Biochemist: How does a binder cover exposed hydrocarbon side chains while also satisfying the charges scattered among them? That is the problem at this mostly helical site on a DUF1018 domain-containing protein from Bacteroidota.

The target sequence, possibly a single domain of the protein: MSTNPHARFFGLLKQLPHQSKEDLVWQYSNMLTTSLSEFASKRPEAYTTMIRDLERTVNKMEEPKQPQKPSVKTTSAITKKLRSGILTRLQKHGVDTTSWAKVNSFMENPRIAGQKLYEMTDQEMIDFIPKLVCILKKDKQRQEETERLTLMN

The starting minibinder, 88 residues long: SEEEEEEKRKLKKELIRIFKNMMRQNGVDDEDLLRELIDLLDKMDLDDLKILLLSMFSILRTSKSPREAFETFLIVFQDMAEEIEANQ

Modelled complex:
């Protein structure tokens, strides 16, 4: 009998509701394949990155903040677009994006991101964007209601 | 390029597949909503498609229920539609 070389991956996957092998492999292989075996063979460094990210998601134990994780070779383009997308949304919300101090102050709020924008990994930014969009939608709705009430007076 | 267009087609196909699954899991059968998604995807460049797909996976990974995942994705979808409209 052969051992399962992906036992760690499947152990982590069992602890992640709403996740599938194909979706994770697709994501971390930079959309090359949905085959775990092909992914591990062709992109071993990205496979290792996937395992580390899954461990972080599953493990809620108190651990020090990880060192920066290495990005794959297309990261600078994706990283730049992620940062720009976040900055654009902050600007629409009224944050002065010409000031890093103001951007970082907003982002460091634990209810927002709890860290500075430039400290975020690509994965952290990807996880953050849905949260940010939801926060800003709620704030916009609140601002519109306040404005409506002001005009009534 | 043809290679970029092929990659975009693959991304759109996968996004549509996942969105249909999200609708099914939530008992939603809304052809107009699916059409709106497809129309938005056709306006996106390759990097936008990659980021949307990664965001969709993040939502699926971090949501506590199929309903929460679907509702969050609709909010993100609307936000991207507004962004693309503003950048025309």
């Amino acid at each position: 009998m052969s051992t399962n070389p992906h036992a760690r991956f499947f152990g982590l996957l069992k602890q992640l509701p709403h996740q599938s092998k194909e979706d994770l492999v697709w994501q971390y292989s930079n959309m090359l394949t949905t085959s775990l075996s092909e992914f591990a063979s062709k992109r071993p460094e990205a496979y290792t990155t996937m395992i580390r990210d899954l461990e972080r998601t599953v493990n809620k134990m108190e651990e020090p903040k990880q060192p920066q994780k290495p990005s794959v070779k297309t990261t600078s383009a994706i990283t730049k677009k992620l940062r720009s997308g976040i900055l654009t949304r902050l600007q629409k919300h009224g944050v002065d994006t010409t000031s890093w101090a103001k951007v970082n102050s907003f982002m460091e709020n634990p209810r927002i991101a709890g860290q500075k924008l430039y400290e975020m990994t690509d994965q952290e930014m990807i996880d953050f964007i849905p949260k940010l969009v939801c926060i800003l939608k709620k704030d916009k709705q609140r601002q519109e209601e306040t404005e409506r009430l002001t005009l009534m007076n | 390029s043809e290679e970029e267009e092929e990659e975009k087609r693959k991304l759109k196909k996968e996004l549509i597949r996942i969105f249909k699954n999200m609708m099914r899991q939530n008992g939603v059968d809304d052809e107009d909503l699916l059409r709106e998604l497809i129309d938005l995807l056709d306006k996106m460049d390759l990097d936008d498609l990659k980021i949307l797909l990664l965001s969709m996976f993040s939502i699926l990974r971090t949501s506590k229920s199929p309903r929460e995942a679907f509702e969050t994705f609709l909010i993100v979808f609307q936000d991207m539609a507004e962004e693309i409209e503003a950048n025309q």

Structural biologist: The structures and binding effects here are all computed, and none of these binders has been made or assayed. The starting design docks through its third and fourth helices. Binder Ile51 and Leu54 cover target Leu82 and Ile126, respectively, while binder Ile59 and Val76 meet target Pro130. Salt bridges reach target Lys81, Arg89, Lys92 and Asp127.

Biochemist: What does Glu3→Asp do? That binder glutamate, in the first helix, has no lasting contact with the target.

Structural biologist: Predicted affinity is about the same, so the starting sequence remains the working design. Aspartate keeps the charge and also stays out of the interface.

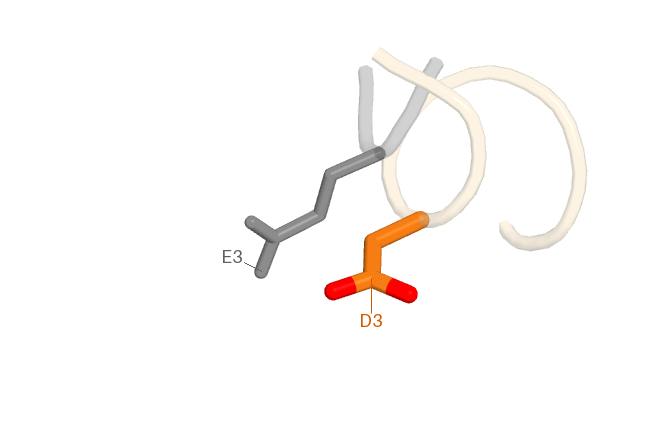
Glu3→Asp, with no target residue near enough to draw; close-ups show the old side chain in gray, the new one in orange and target residues in blue. The close-ups each come from a single predicted structure, whose polar contacts are dashed; some don't hold up in repeat predictions, and the text doesn't count them.

Biochemist: And Leu54→Asp, where the binder's third helix rests on target Ile126?

Structural biologist: That variant is predicted to bind far more weakly and is dropped. It has no reliable docking arrangement from which to read contacts. Probably a carboxylate is costly to strip of water beside isoleucine, and cannot replace leucine's nonpolar packing.

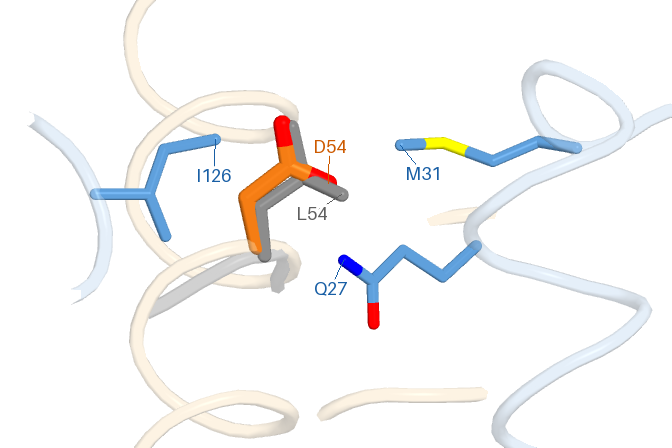
Leu54→Asp, overlaid on the earlier design's pose, with target Gln27, Met31 and Ile126.

Biochemist: Suppose Glu3→Asp comes with Leu37→Phe in the second helix. Neither original residue consistently touches the target.

Structural biologist: The pair ranks higher and becomes the working design. Neither new residue engages the target, but the binder sits differently. Since Asp3 alone changes little, Phe37 is the likelier cause, perhaps through packing within the binder; direct contacts don't explain the gain.

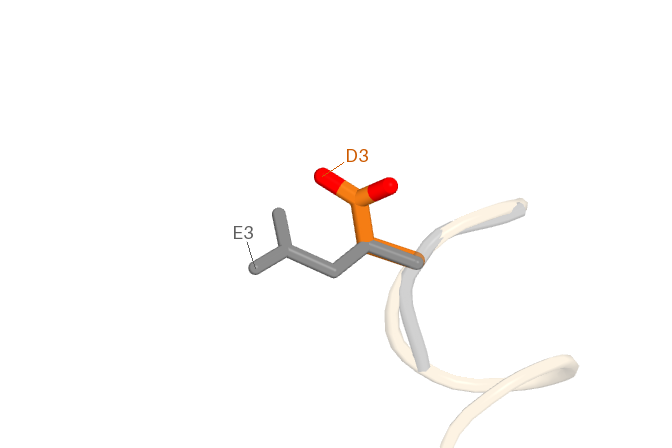
Glu3→Asp, with the old binder overlaid on the new pose and no target residue near enough to draw.

Biochemist: What about Lys10→Ser with Lys50→Ile? Binder Lys10 lies outside the interface in the first helix, while Lys50, in the third, leans on target Ile78.

Structural biologist: Predicted affinity is lower, and neither edit is kept. Ser10 finds no partner, and Ile50 still meets target Ile78. The binder moves, though, and its Ile75 loses target Cys134. That loss may matter, but I can't assign it to either edit.

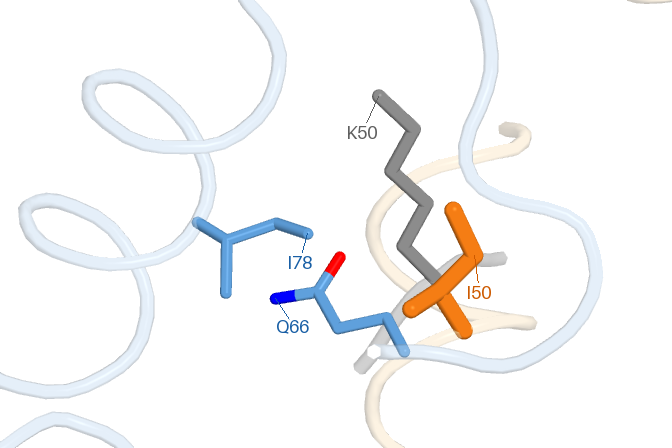
Lys50→Ile with target Gln66 and Ile78, the old binder overlaid on the new pose.

Biochemist: Does Glu2→Asp matter? This is another first-helix glutamate without a regular target partner.

Structural biologist: It is predicted to be tolerated, with no real gain, so the working design stays. Asp2 carries the same charge and likewise makes no lasting contact.

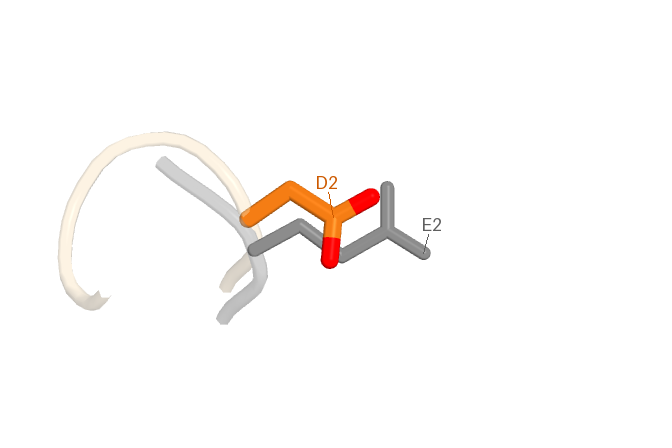
Glu2→Asp, with no target residue near enough to draw.

Biochemist: Now take Lys50→Ile with Ile38→Glu. The lysine touches target Ile78, and the second-helix isoleucine is outside the interface.

Structural biologist: This variant is predicted to bind worse and is set aside. The binder shifts, and neither new residue holds on to the target. A charge at position 38 might disturb the binder's own packing, but the two effects aren't separated.

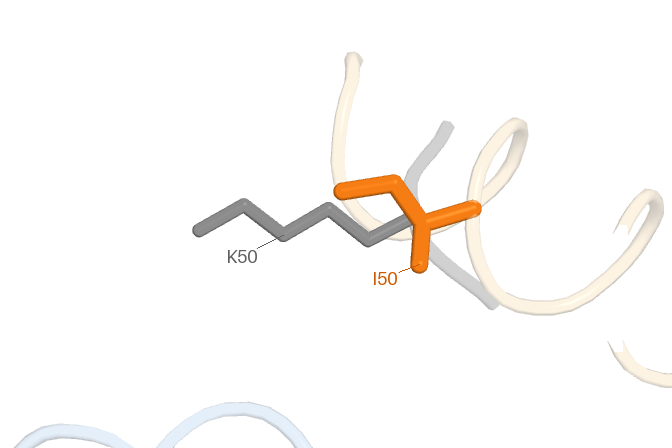
Lys50→Ile, with the old binder overlaid on the new pose and no target residue within drawing range.

Biochemist: How do Leu54→Gln and Arg61→Lys fare together in the third helix? Here Leu54 touches target Val72 and Ile126, while Arg61 lies against target Gln68 and pairs with target Asp127.

Structural biologist: They rank far lower and are not retained. No dependable complex emerges. Glutamine puts a polar amide on a nonpolar patch, and lysine keeps the charge but loses arginine's broad hydrogen-bonding group. Either could contribute.

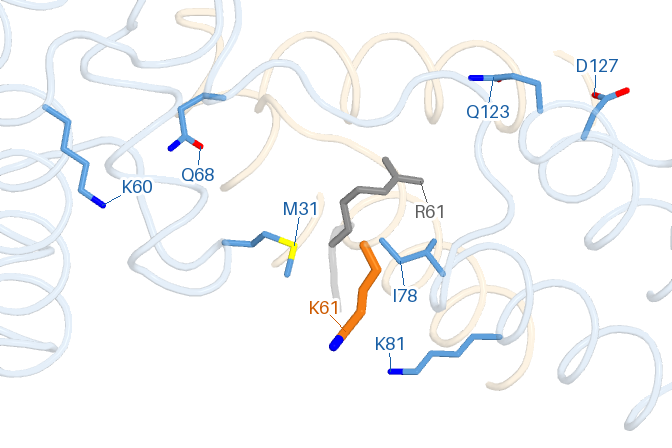
Arg61→Lys with target residues including Gln68, Gln123 and Asp127.

Biochemist: Consider Lys64→Asn with Asp79→Glu. Binder Lys64 is a loop residue with no steady partner. Asp79, in the fourth helix, forms a salt bridge with target Arg89 and touches target Val133.

Structural biologist: Predicted affinity is much lower, so the working design is unchanged. The binder's placement becomes uncertain. Glutamate's extra methylene might misalign the salt bridge, although the loop edit could also be responsible.

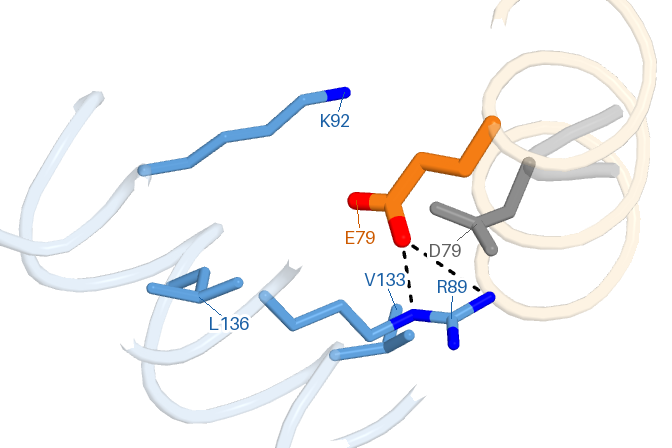
Asp79→Glu with target Arg89, Lys92, Val133 and Leu136.

Biochemist: What if Lys50→Ile accompanies Phe57→Gln? These third-helix residues currently touch target Ile78 and Pro70, respectively.

Structural biologist: The variant ranks about level and isn't adopted. Ile50 keeps the contact with target Ile78, while Gln57 has no stable partner. The ring seems dispensable in this arrangement, unless the edits offset each other.

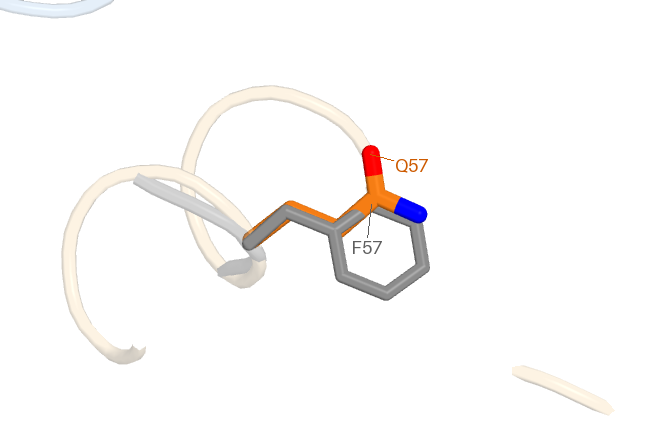
Phe57→Gln, with the old binder overlaid on the new pose and no target residue close enough to show.

Biochemist: And Ile51→Leu? That third-helix isoleucine nestles against target Ile78, Lys81 and Leu82.

Structural biologist: It is predicted to be damaging, so isoleucine stays. Leucine touches the same residues, but the binder repositions: its Lys50, Leu54 and Phe57 pick up target Met31, Trp26 and Thr34, respectively. Added contacts need not mean a better fit. Isoleucine branches closer to the backbone, and that shape may suit this surface better.

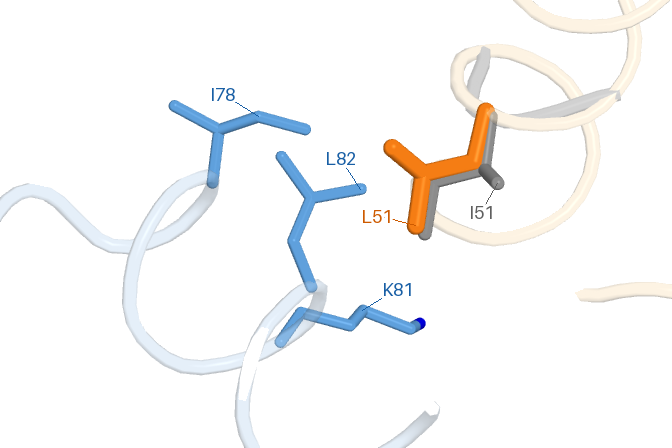
Ile51→Leu with target Ile78, Lys81 and Leu82, the old binder overlaid on the new pose.

Biochemist: In the fourth helix, what comes of Thr72→Ile with Met80→Phe? The threonine only grazes target Pro130 and Cys134, and the methionine just reaches target Arg89.

Structural biologist: This variant is predicted to bind more tightly, and both edits enter the working design. Ile72 settles against target Cys134, while Phe80 brushes target Arg89 and Ile129. As the binder adjusts, its Ile75 gains target Val133. Better nonpolar coverage is a plausible reason, with credit going to the pair.

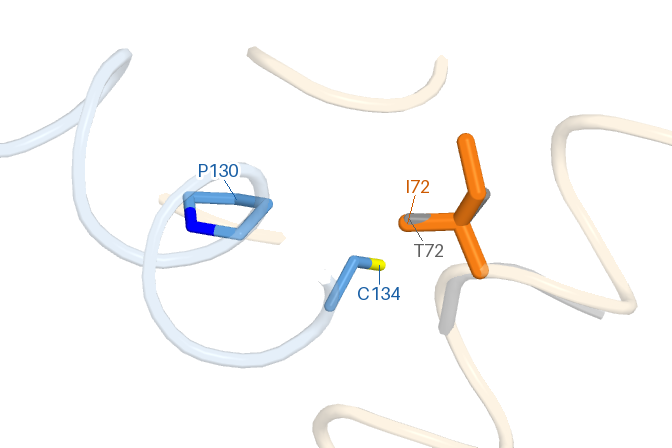
Thr72→Ile with target Pro130 and Cys134, the old binder overlaid on the new pose.

Biochemist: What happens with Phe57→Asn and Ile72→Trp? Phe57 now lies against target Asp23, Trp26 and Gln27, and Ile72 against target Cys134.

Structural biologist: The combination is predicted to bind far worse and is discarded. Trp72 reaches target Pro130 and Cys134, but Asn57 makes no lasting contact. The binder also moves, losing the packing of its Ser58 on target Asp127 and its Ile75 on target Cys134. The bulky indole may displace its neighbors, or losing the ring at 57 may cost more in this arrangement.

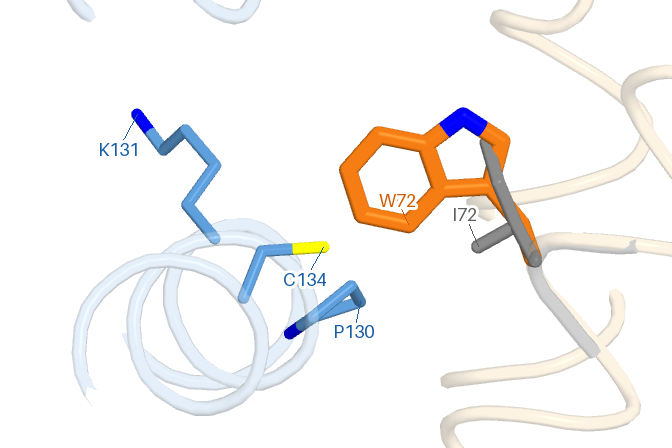
Ile72→Trp with target Pro130, Lys131 and Cys134, the old binder overlaid on the new pose.

Biochemist: How about Phe57→Val with Asp79→Trp? Phe57 has those same partners, and Asp79 still pairs with target Arg89 beside target Val133.

Structural biologist: Predicted affinity is far lower, and both original residues stay. There is no trustworthy placement for this binder. Tryptophan cannot form the aspartate's salt bridge and needs much more room. Both variants altering Asp79 fare badly, which suggests a short acid suits the spot, but each carries a second edit.

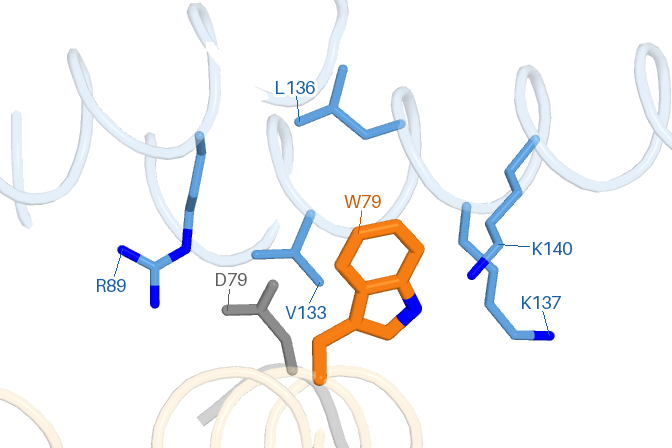
Asp79→Trp, overlaid on the earlier design's pose, with target Arg89, Val133, Leu136, Lys137 and Lys140.

Biochemist: What does Leu54→His do by itself? The leucine now touches target Gln27, Met31 and Ile126.

Structural biologist: It is predicted to be severely damaging, so leucine remains. Again the docking is unresolved. Aspartate, glutamine and histidine are all more polar than leucine, so I infer that this patch favors an aliphatic side chain, though the glutamine comes with another edit.

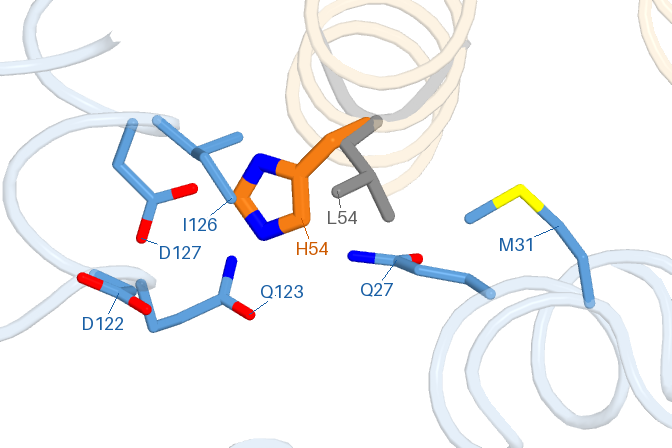
Leu54→His, overlaid on the earlier design's pose, with target residues including Gln27, Met31 and Ile126.

Biochemist: And Leu60→Ile? This third-helix leucine skims target Pro17, His18 and Gln19.

Structural biologist: Predicted binding is essentially unchanged, and the edit isn't carried forward. Ile60 rests against target His18, apparently too peripheral a contact to make much difference.

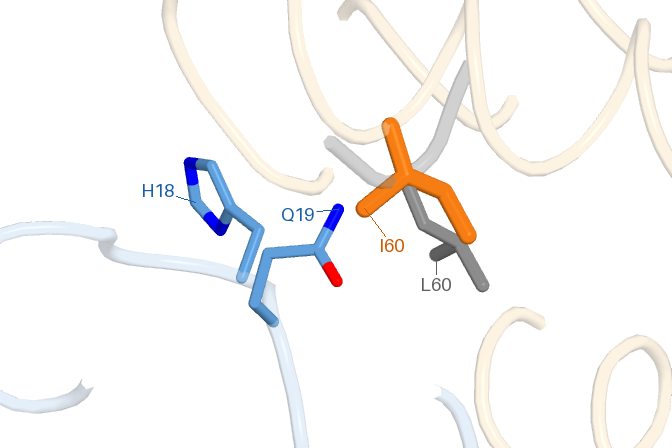
Leu60→Ile with target His18 and Gln19.

Biochemist: What about Ser55→Ile, in the same helix? The serine makes only glancing contact with target Ile126, Ile129 and Pro130.

Structural biologist: That edit is predicted to be advantageous and joins the working design. The binder shifts, and Ile55 packs against those same residues. A larger hydrocarbon side chain probably fills space that the small, polar serine leaves over this nonpolar patch.

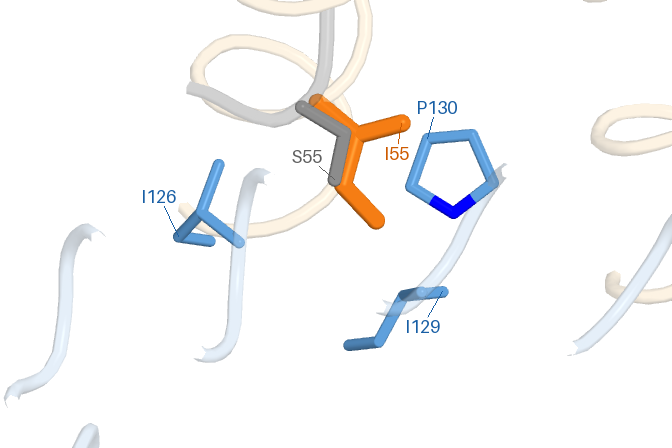
Ser55→Ile with target Ile126, Ile129 and Pro130, the old binder overlaid on the new pose.

Biochemist: Which design comes out best overall?

Structural biologist: The one carrying Glu3→Asp, Leu37→Phe, Ser55→Ile, Thr72→Ile and Met80→Phe. It is predicted to bind far better than the starting design, and its interface is modeled with confidence.

Its sequence: SEDEEEEKRKLKKELIRIFKNMMRQNGVDDEDLLREFIDLLDKMDLDDLKILLLIMFSILRTSKSPREAFEIFLIVFQDFAEEIEANQ

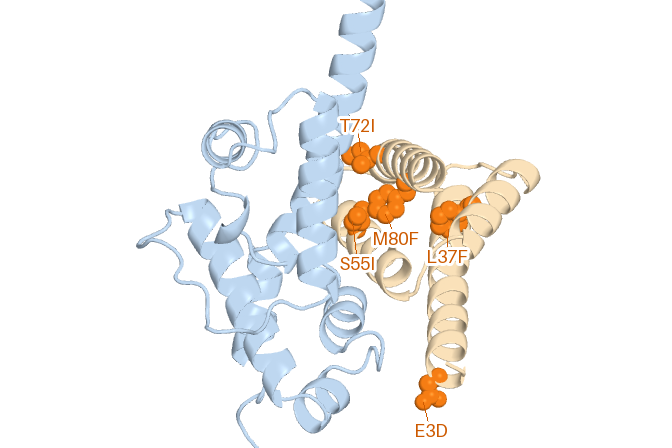
The whole final complex, with the target in pale blue, the binder in pale orange and side chains that differ from the start as orange spheres.

Biochemist: So what does this target want from a binder?

Structural biologist: The predictions favor a closely fitted aliphatic center. Binder Ile51 covers target Ile78, Lys81 and Leu82. Binder Leu54, Ile55, Ile59 and Val76 together cover target Ile126, Ile129 and Pro130, and binder Ile75 lies on target Val133, Cys134 and Lys137. Binder Phe57 meets target Trp26, though its partners vary and its importance is less certain. Phe37 and the Ile72 and Phe80 pair are also favored in the binder, despite lacking firm target contacts in the final complex.

Around that center, the predictions favor complementary polar groups: binder Asp45 and Asp48 for target Lys81, binder Ser58 and Arg61 for target Asp127, binder Asp79 for target Arg89, and binder Glu83 for target Lys92. They argue against polar side chains at binder position 54 and even the switch to leucine at 51. More tentatively, because the evidence comes from paired edits, they discourage replacing Arg61 or Asp79, or putting something as bulky as tryptophan at 72.